User: The target is an AlpA family transcriptional regulator from Sutterellaceae: MLKEKMMSNERISGVQAVRLIPAKTVARILNINVRTVWKFMQNKPNFPQPLKRFPRYTRWNEADILNWRDTPQI
The starting antibody Fv, numbered sequentially along each chain, is: VH: EVQLVESGGGLVQPGGSLRLSCAASGFTVDSYYMSWVRQAPGKGLEWVSLISKGSDETYYADSVKGRFTISRDNSKNTLYLQMNSLRAEDTAVYYCARERDERDPSSREVWGQGTLVTVSS VL: DIQMTQSPSSLSASVGDRVTITCQASQDISDDLNWYQQKPGKAPKLLIYDADSLETGVPSRFSGSGSGTDFTFTISSLQPEDIATYYCQQSRSEPWTFGQGTKVEIK

Predicted starting complex, target first:
Amino acid sequence: MLKEKMMSNERISGVQAVRLIPAKTVARILNINVRTVWKFMQNKPNFPQPLKRFPRYTRWNEADILNWRDTPQI
Amino acid sequence: EVQLVESGGGLVQPGGSLRLSCAASGFTVDSYYMSWVRQAPGKGLEWVSLISKGSDETYYADSVKGRFTISRDNSKNTLYLQMNSLRAEDTAVYYCARERDERDPSSREVWGQGTLVTVSS
Amino acid sequence: DIQMTQSPSSLSASVGDRVTITCQASQDISDDLNWYQQKPGKAPKLLIYDADSLETGVPSRFSGSGSGTDFTFTISSLQPEDIATYYCQQSRSEPWTFGQGTKVEIK
């Protein structure tokens, strides 16, 4: 429904500042290896969770990752 | 060695049906997202269908929804594309492909060499 | 559907030249863009995924960049074996559409 209606999805241009990034880019931002990204997703409390709307690829909101990086952690 | 071999292409009349097969070796088809992509003669690439790994979630281009069905038979390690109500615009080389596994850095995308489907009177 | 527009449609260049192909998406796709190479009579081959990541076994003269709607594919030093048609494909949402292709030839 939304995808069909929104193929020219111009209504979200103000919201499109959200960049969606793969695990490799998450690893680069956090200065960890990719394997650790997958472990953090499963096991790390408060680690940002990926979006569910992509059926075959795992993507994170970049802002969520940056905010988590910059927030004091144990 | 990872290989994909398509078969089942040929000449068919409009309104007809054809089933394409994609035999896999070197991996199990259930472990990867698998797709069909087609290319009309002299034209570009068009994604056709995708089936999820480990489950039967399927996805189709609008141009083929309701007419084509992607499936797999794990006992034969084979991916299928059932094509019904064929039209002239379905004439193409059909490729099957195994997608990368994002959690396995050694995996890579693999394509078959394609099988030609001609829909003509 | 997200439309993918490549430029140019074709180009000719000499061995050793830097070749640049662009791809524009009709809406924001973040980094969800692949680049494929297809030689005549052969299946496509994935070169670049996620805009800038090199597939296993692909020579380092191939690279990609961009995010959002505007993407660039570069061959830093064109080789004779790089004669092919190149396609971008968005991997953001179904249907996962391809650009119309760019044919690269050697002068």

Advisor: All structures and binding changes here are computed predictions, not measurements.

User: Heavy-chain Y33 in CDR-H1 contacts target P55 and R56, hydrogen-bonding to P55's backbone. Light-chain D50 in CDR-L2 touches target P22 and salt-bridges R59. With Y33→V and D50→W, does the design hold on as well as before?

Advisor: No, it is predicted to hold less well. Valine only grazes target P55, tryptophan meets Y57 instead, and the antibody shifts, losing contacts with R19 and L20. The lost salt bridges may matter, but neither mutation can be singled out.

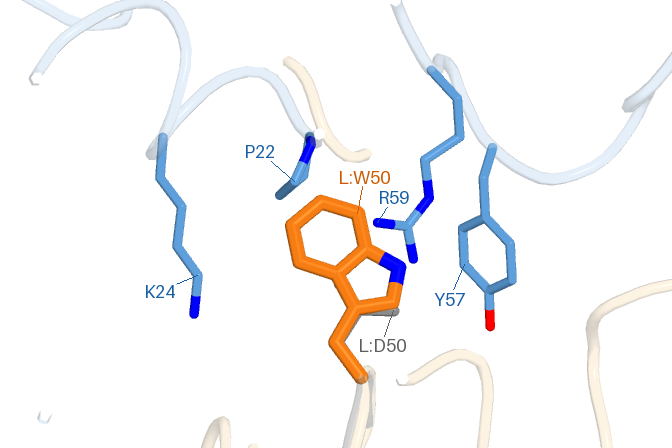
Light-chain D50→W near target P22, K24, Y57 and R59, with the parent overlaid on the new pose (old side chain gray, new orange, target blue). The close-ups each come from a single predicted structure, whose polar contacts are dashed; the text follows the consensus of the predictions, so the two can differ.

User: Does light-chain D50→N alone, at that same R59 salt bridge, improve or worsen binding?

Advisor: It worsens predicted binding. Asparagine hydrogen-bonds to target R59, but the pose moves and light-chain D31 loses its salt bridge to target R19. Since the shape is similar, the missing charge is the likely cause.

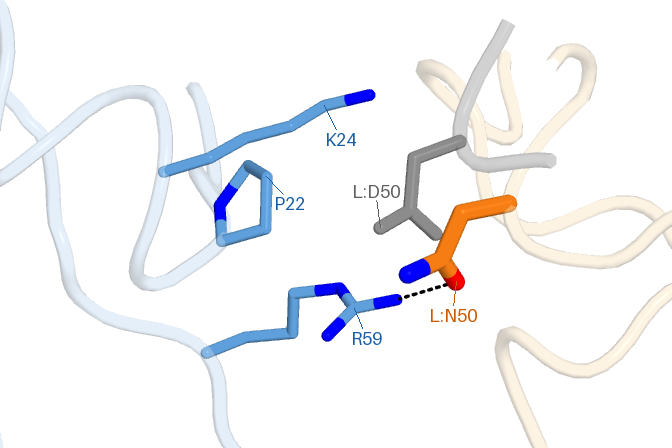
Light-chain D50→N near target P22, K24 and R59.

User: Heavy-chain E99 in CDR-H3 salt-bridges target R56. Is E99→D an upgrade?

Advisor: Yes, a predicted upgrade, and this design becomes the parent. The salt bridge persists, so contacts alone don't explain the gain. The shorter acid may have less flexibility to lose on binding.

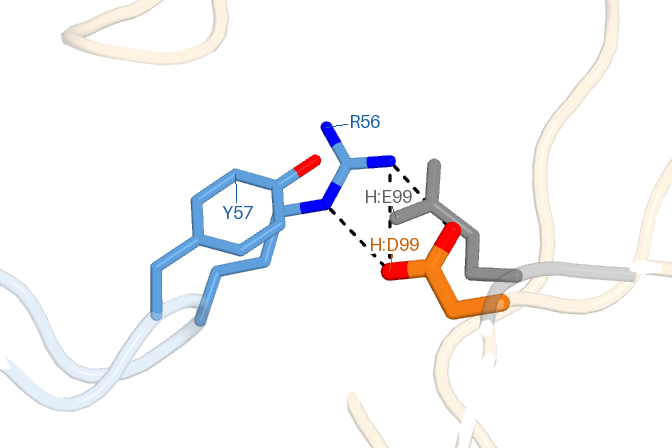
Heavy-chain E99→D near target R56 and Y57.

User: Heavy-chain Y33 hydrogen-bonds to target P55's backbone and lies against R56. Does Y33→W gain affinity?

Advisor: Yes, computed affinity improves, and the mutation carries forward. Tryptophan gives up the hydrogen bond but covers both P55 and R56, while heavy-chain E102 gains contact with target Y57. A broader ring probably suits the proline and arginine surfaces.

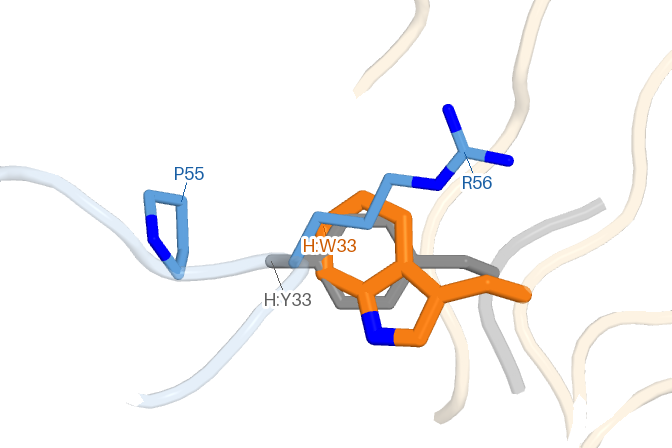
Heavy-chain Y33→W near target P55 and R56.

User: Light-chain S53 in CDR-L2 hydrogen-bonds to target K24. Is the S53→Y design worse than the parent?

Advisor: No, it is predicted to be about equivalent, so the parent stays. Tyrosine lies along target K24 and R28 and hydrogen-bonds to both and to T25. Other hydrogen bonds form too, but light-chain W96 loses target R56, which may offset the gains.

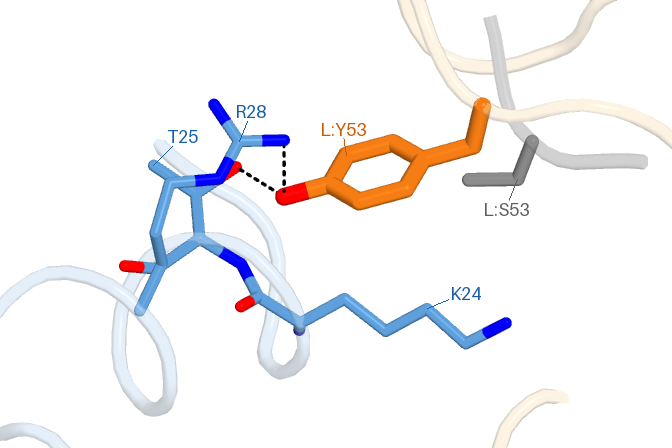
Light-chain S53→Y near target K24, T25 and R28.

User: Light-chain D32 in CDR-L1 rests against target R59 and salt-bridges it. Would you estimate that D32→Y strengthens, weakens or preserves binding?

Advisor: Weakens, by this estimate. Tyrosine touches target L20 and R59 and hydrogen-bonds to I21's backbone, but these apparently cannot replace the charge pairing.

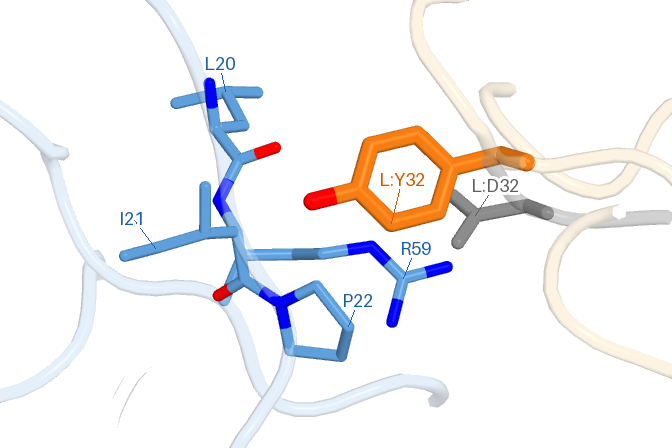
Light-chain D32→Y near target L20, I21, P22 and R59.

User: Light-chain D52 grazes target R28, and neighboring S53 hydrogen-bonds to target K24. With D52→G and S53→Y together, does the design hold on as well?

Advisor: Yes, and even better in the model, making this the new parent. Glycine has no lasting contact. Tyrosine lies against target K24 and R28 and hydrogen-bonds to T25, while light-chain Y49 bonds to K24. Since S53→Y alone is neutral, D52→G helps in this pairing, perhaps by letting the loop settle around the tyrosine.

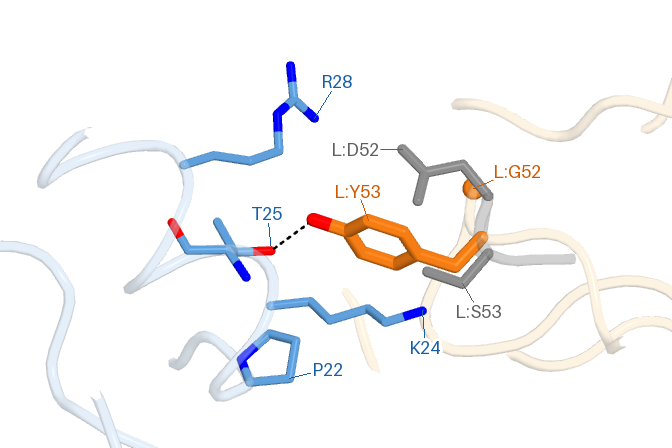
Light-chain D52→G and S53→Y near target P22, K24, T25 and R28.

User: Heavy-chain E102 in CDR-H3 contacts target W38 and T58, hydrogen-bonding to T58's side chain and backbone. Does E102→F improve or worsen binding?

Advisor: It worsens predicted binding sharply. No reliable pose emerges, so the new contacts are unknown. Phenylalanine cannot make those hydrogen bonds, which may anchor the loop.

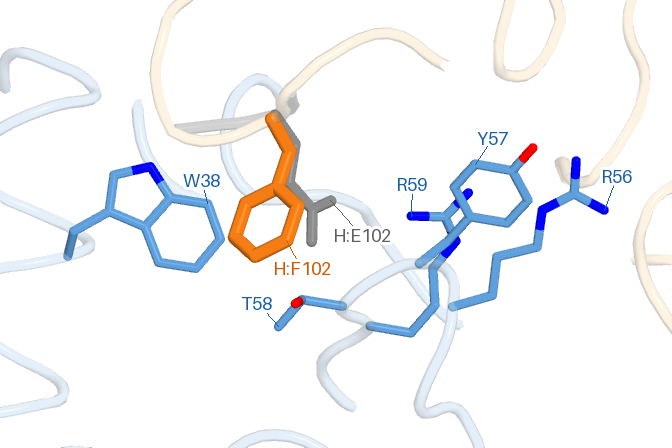
Heavy-chain E102→F overlaid on the parent's pose, near target W38, R56, Y57, T58 and R59.

User: Light-chain S30 in CDR-L1 touches target R19 and L20 and hydrogen-bonds to L20's backbone. Is S30→Q an upgrade?

Advisor: No, a predicted downgrade. Glutamine bonds to the backbones of target V18 and L20, but no longer nestles against L20, and light-chain D32 loses some contact with target R59. The longer side chain probably fits less snugly.

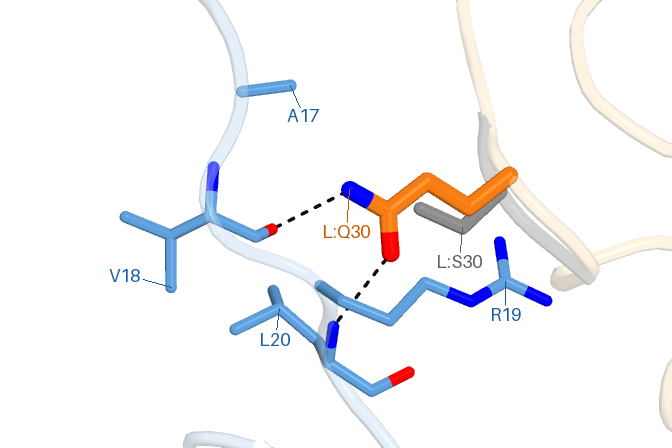
Light-chain S30→Q near target A17, V18, R19 and L20, with the parent overlaid on the new pose.

User: Light-chain Y49, a framework residue, hydrogen-bonds to target K24. Does Y49→L gain affinity?

Advisor: No, predicted affinity falls steeply. Leucine makes no stable contact, the antibody shifts, and light-chain Y53 loses its bond to target T25's backbone. Y49 likely both holds K24 and supports the neighboring loop.

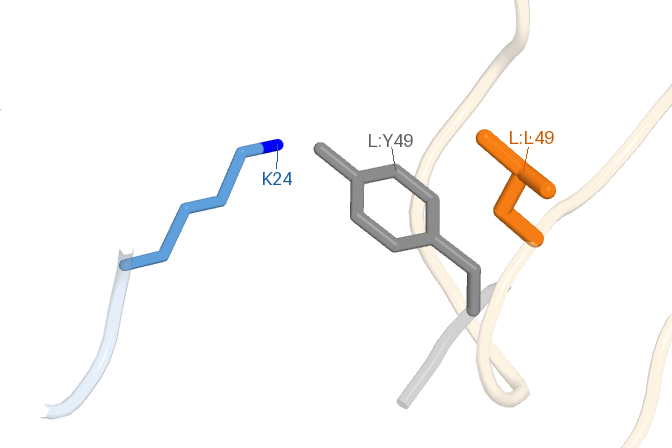
Light-chain Y49→L near target K24.

User: Back at light-chain S30, against target R19 and L20, is the S30→D design worse than the parent?

Advisor: Yes, it is predicted to be far worse. Aspartate keeps serine's contacts, and light-chain R92 losing target L20 hardly explains so large a drop. Another acid beside light-chain D31 and D32 may be costly to bury, even near an arginine.

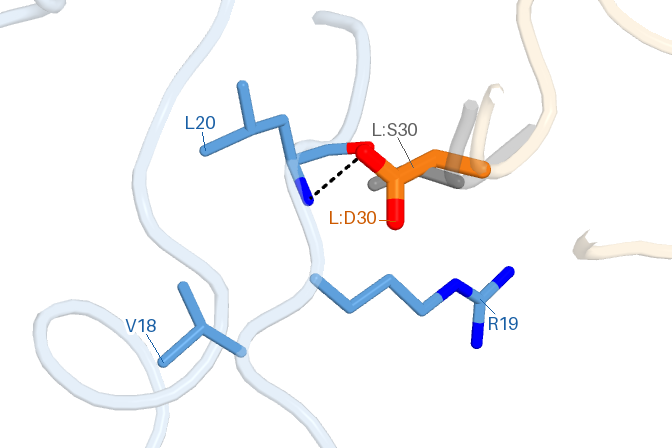
Light-chain S30→D near target V18, R19 and L20.

User: Heavy-chain E102 holds target W38 and T58. What is your estimate for E102→A: stronger, weaker or preserved binding?

Advisor: Much weaker, by this estimate, with no dependable pose. A small replacement fares as poorly as a bulky one, suggesting that glutamate's polar contacts are what count.

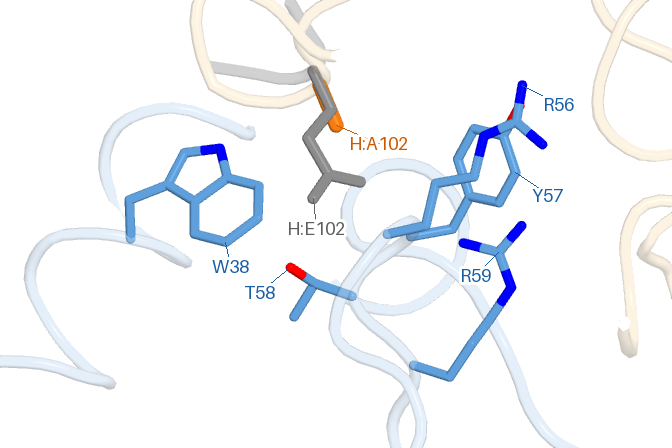
Heavy-chain E102→A overlaid on the parent's pose, near target W38, R56, Y57, T58 and R59.

User: Heavy-chain Y59 in CDR-H2 only brushes target P55. Does the Y59→G design hold on as well as before?

Advisor: No, its predicted hold is far weaker. Glycine has no lasting contact, the pose changes, and light-chain contacts with target R19, Y57 and R59 drop away. Tyrosine's own faint contact doesn't explain this; its ring may brace the binding surface.

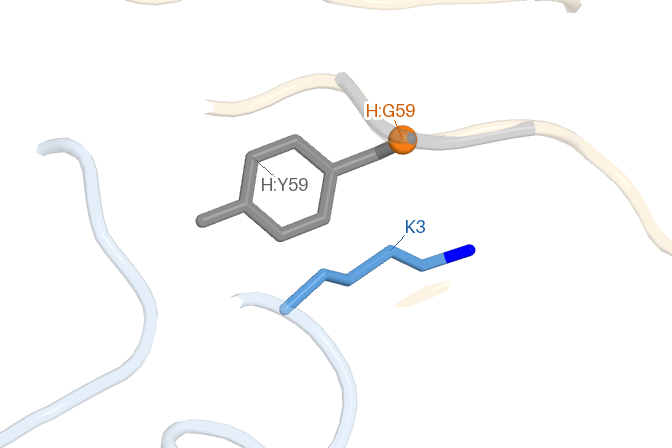
Heavy-chain Y59→G with target K3, the parent overlaid on the new pose.

User: Heavy-chain L50 in CDR-H2 rests on target R56, and heavy-chain E102 holds target W38 and T58. Do L50→W and E102→M together improve or worsen binding?

Advisor: They greatly worsen predicted binding, and the model cannot place the antibody with confidence. This fits the other E102 replacements, since methionine also lacks the carboxylate. The effect of L50→W cannot be separated out.

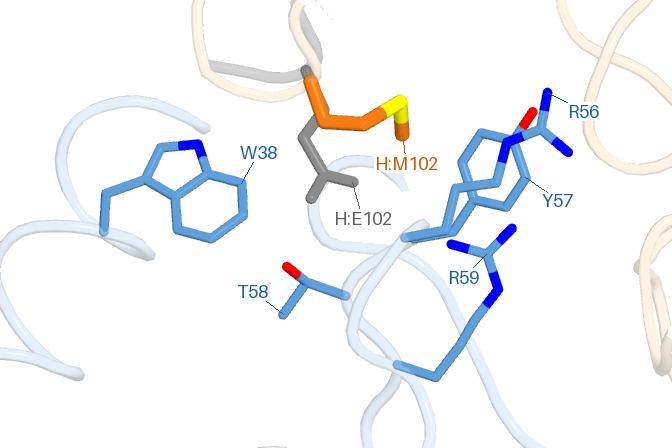
Heavy-chain E102→M overlaid on the parent's pose, near target W38, R56, Y57, T58 and R59.

User: Light-chain Y53 lies against target K24 and R28 and hydrogen-bonds to T25. Is Y53→N an upgrade?

Advisor: No, a predicted downgrade, so the parent stays. Asparagine only skims target K24 and is probably too short to span this helix face. With light-chain G52 present, the tyrosine does appear to contribute.

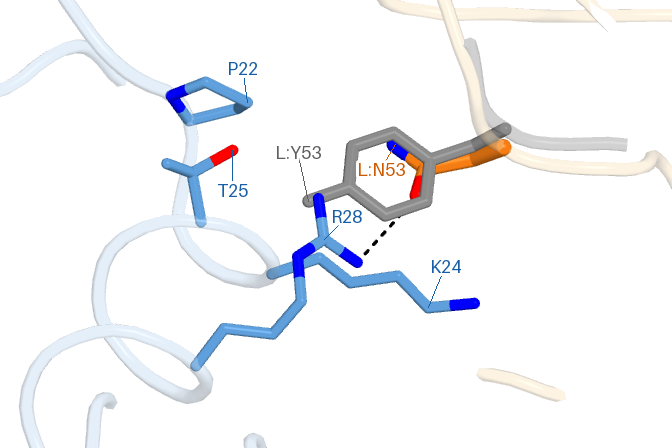
Light-chain Y53→N near target P22, K24, T25 and R28.

User: Which design is best overall, and what does this target want?

Advisor: The best carries heavy-chain Y33→W and E99→D with light-chain D52→G and S53→Y. It is predicted to bind far better than the start, with a confidently modelled interface: VH: EVQLVESGGGLVQPGGSLRLSCAASGFTVDSYWMSWVRQAPGKGLEWVSLISKGSDETYYADSVKGRFTISRDNSKNTLYLQMNSLRAEDTAVYYCARDRDERDPSSREVWGQGTLVTVSS VL: DIQMTQSPSSLSASVGDRVTITCQASQDISDDLNWYQQKPGKAPKLLIYDAGYLETGVPSRFSGSGSGTDFTFTISSLQPEDIATYYCQQSRSEPWTFGQGTKVEIK

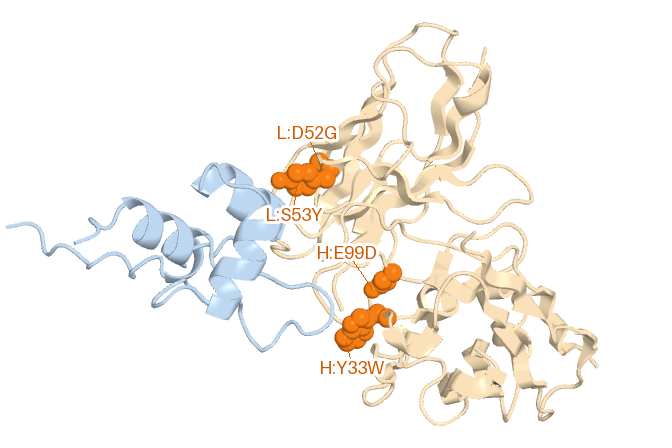
The final complex, target pale blue and antibody pale orange, with side chains changed from the start as orange spheres.

The predictions favor acids facing the target's loop arginines: heavy-chain D99 at R56, light-chain D32 and D50 at R59, and light-chain D31 at R19. Heavy-chain E102 appears to be an anchor at target W38 and T58.

They also favor aromatic rings: heavy-chain W33 over target P55 and R56, and light-chain Y49 and Y53 at the helix bearing target K24, T25 and R28, with glycine at light-chain 52. Light-chain 30 does best as small, neutral serine against target L20's backbone.

Avoid neutralizing the acids at target R59, making heavy-chain 102 nonpolar, lengthening light-chain 30 or making it acidic, and removing light-chain Y49 or heavy-chain Y59. Extra contacts do not guarantee better predicted binding, and a residue with little direct contact can still matter.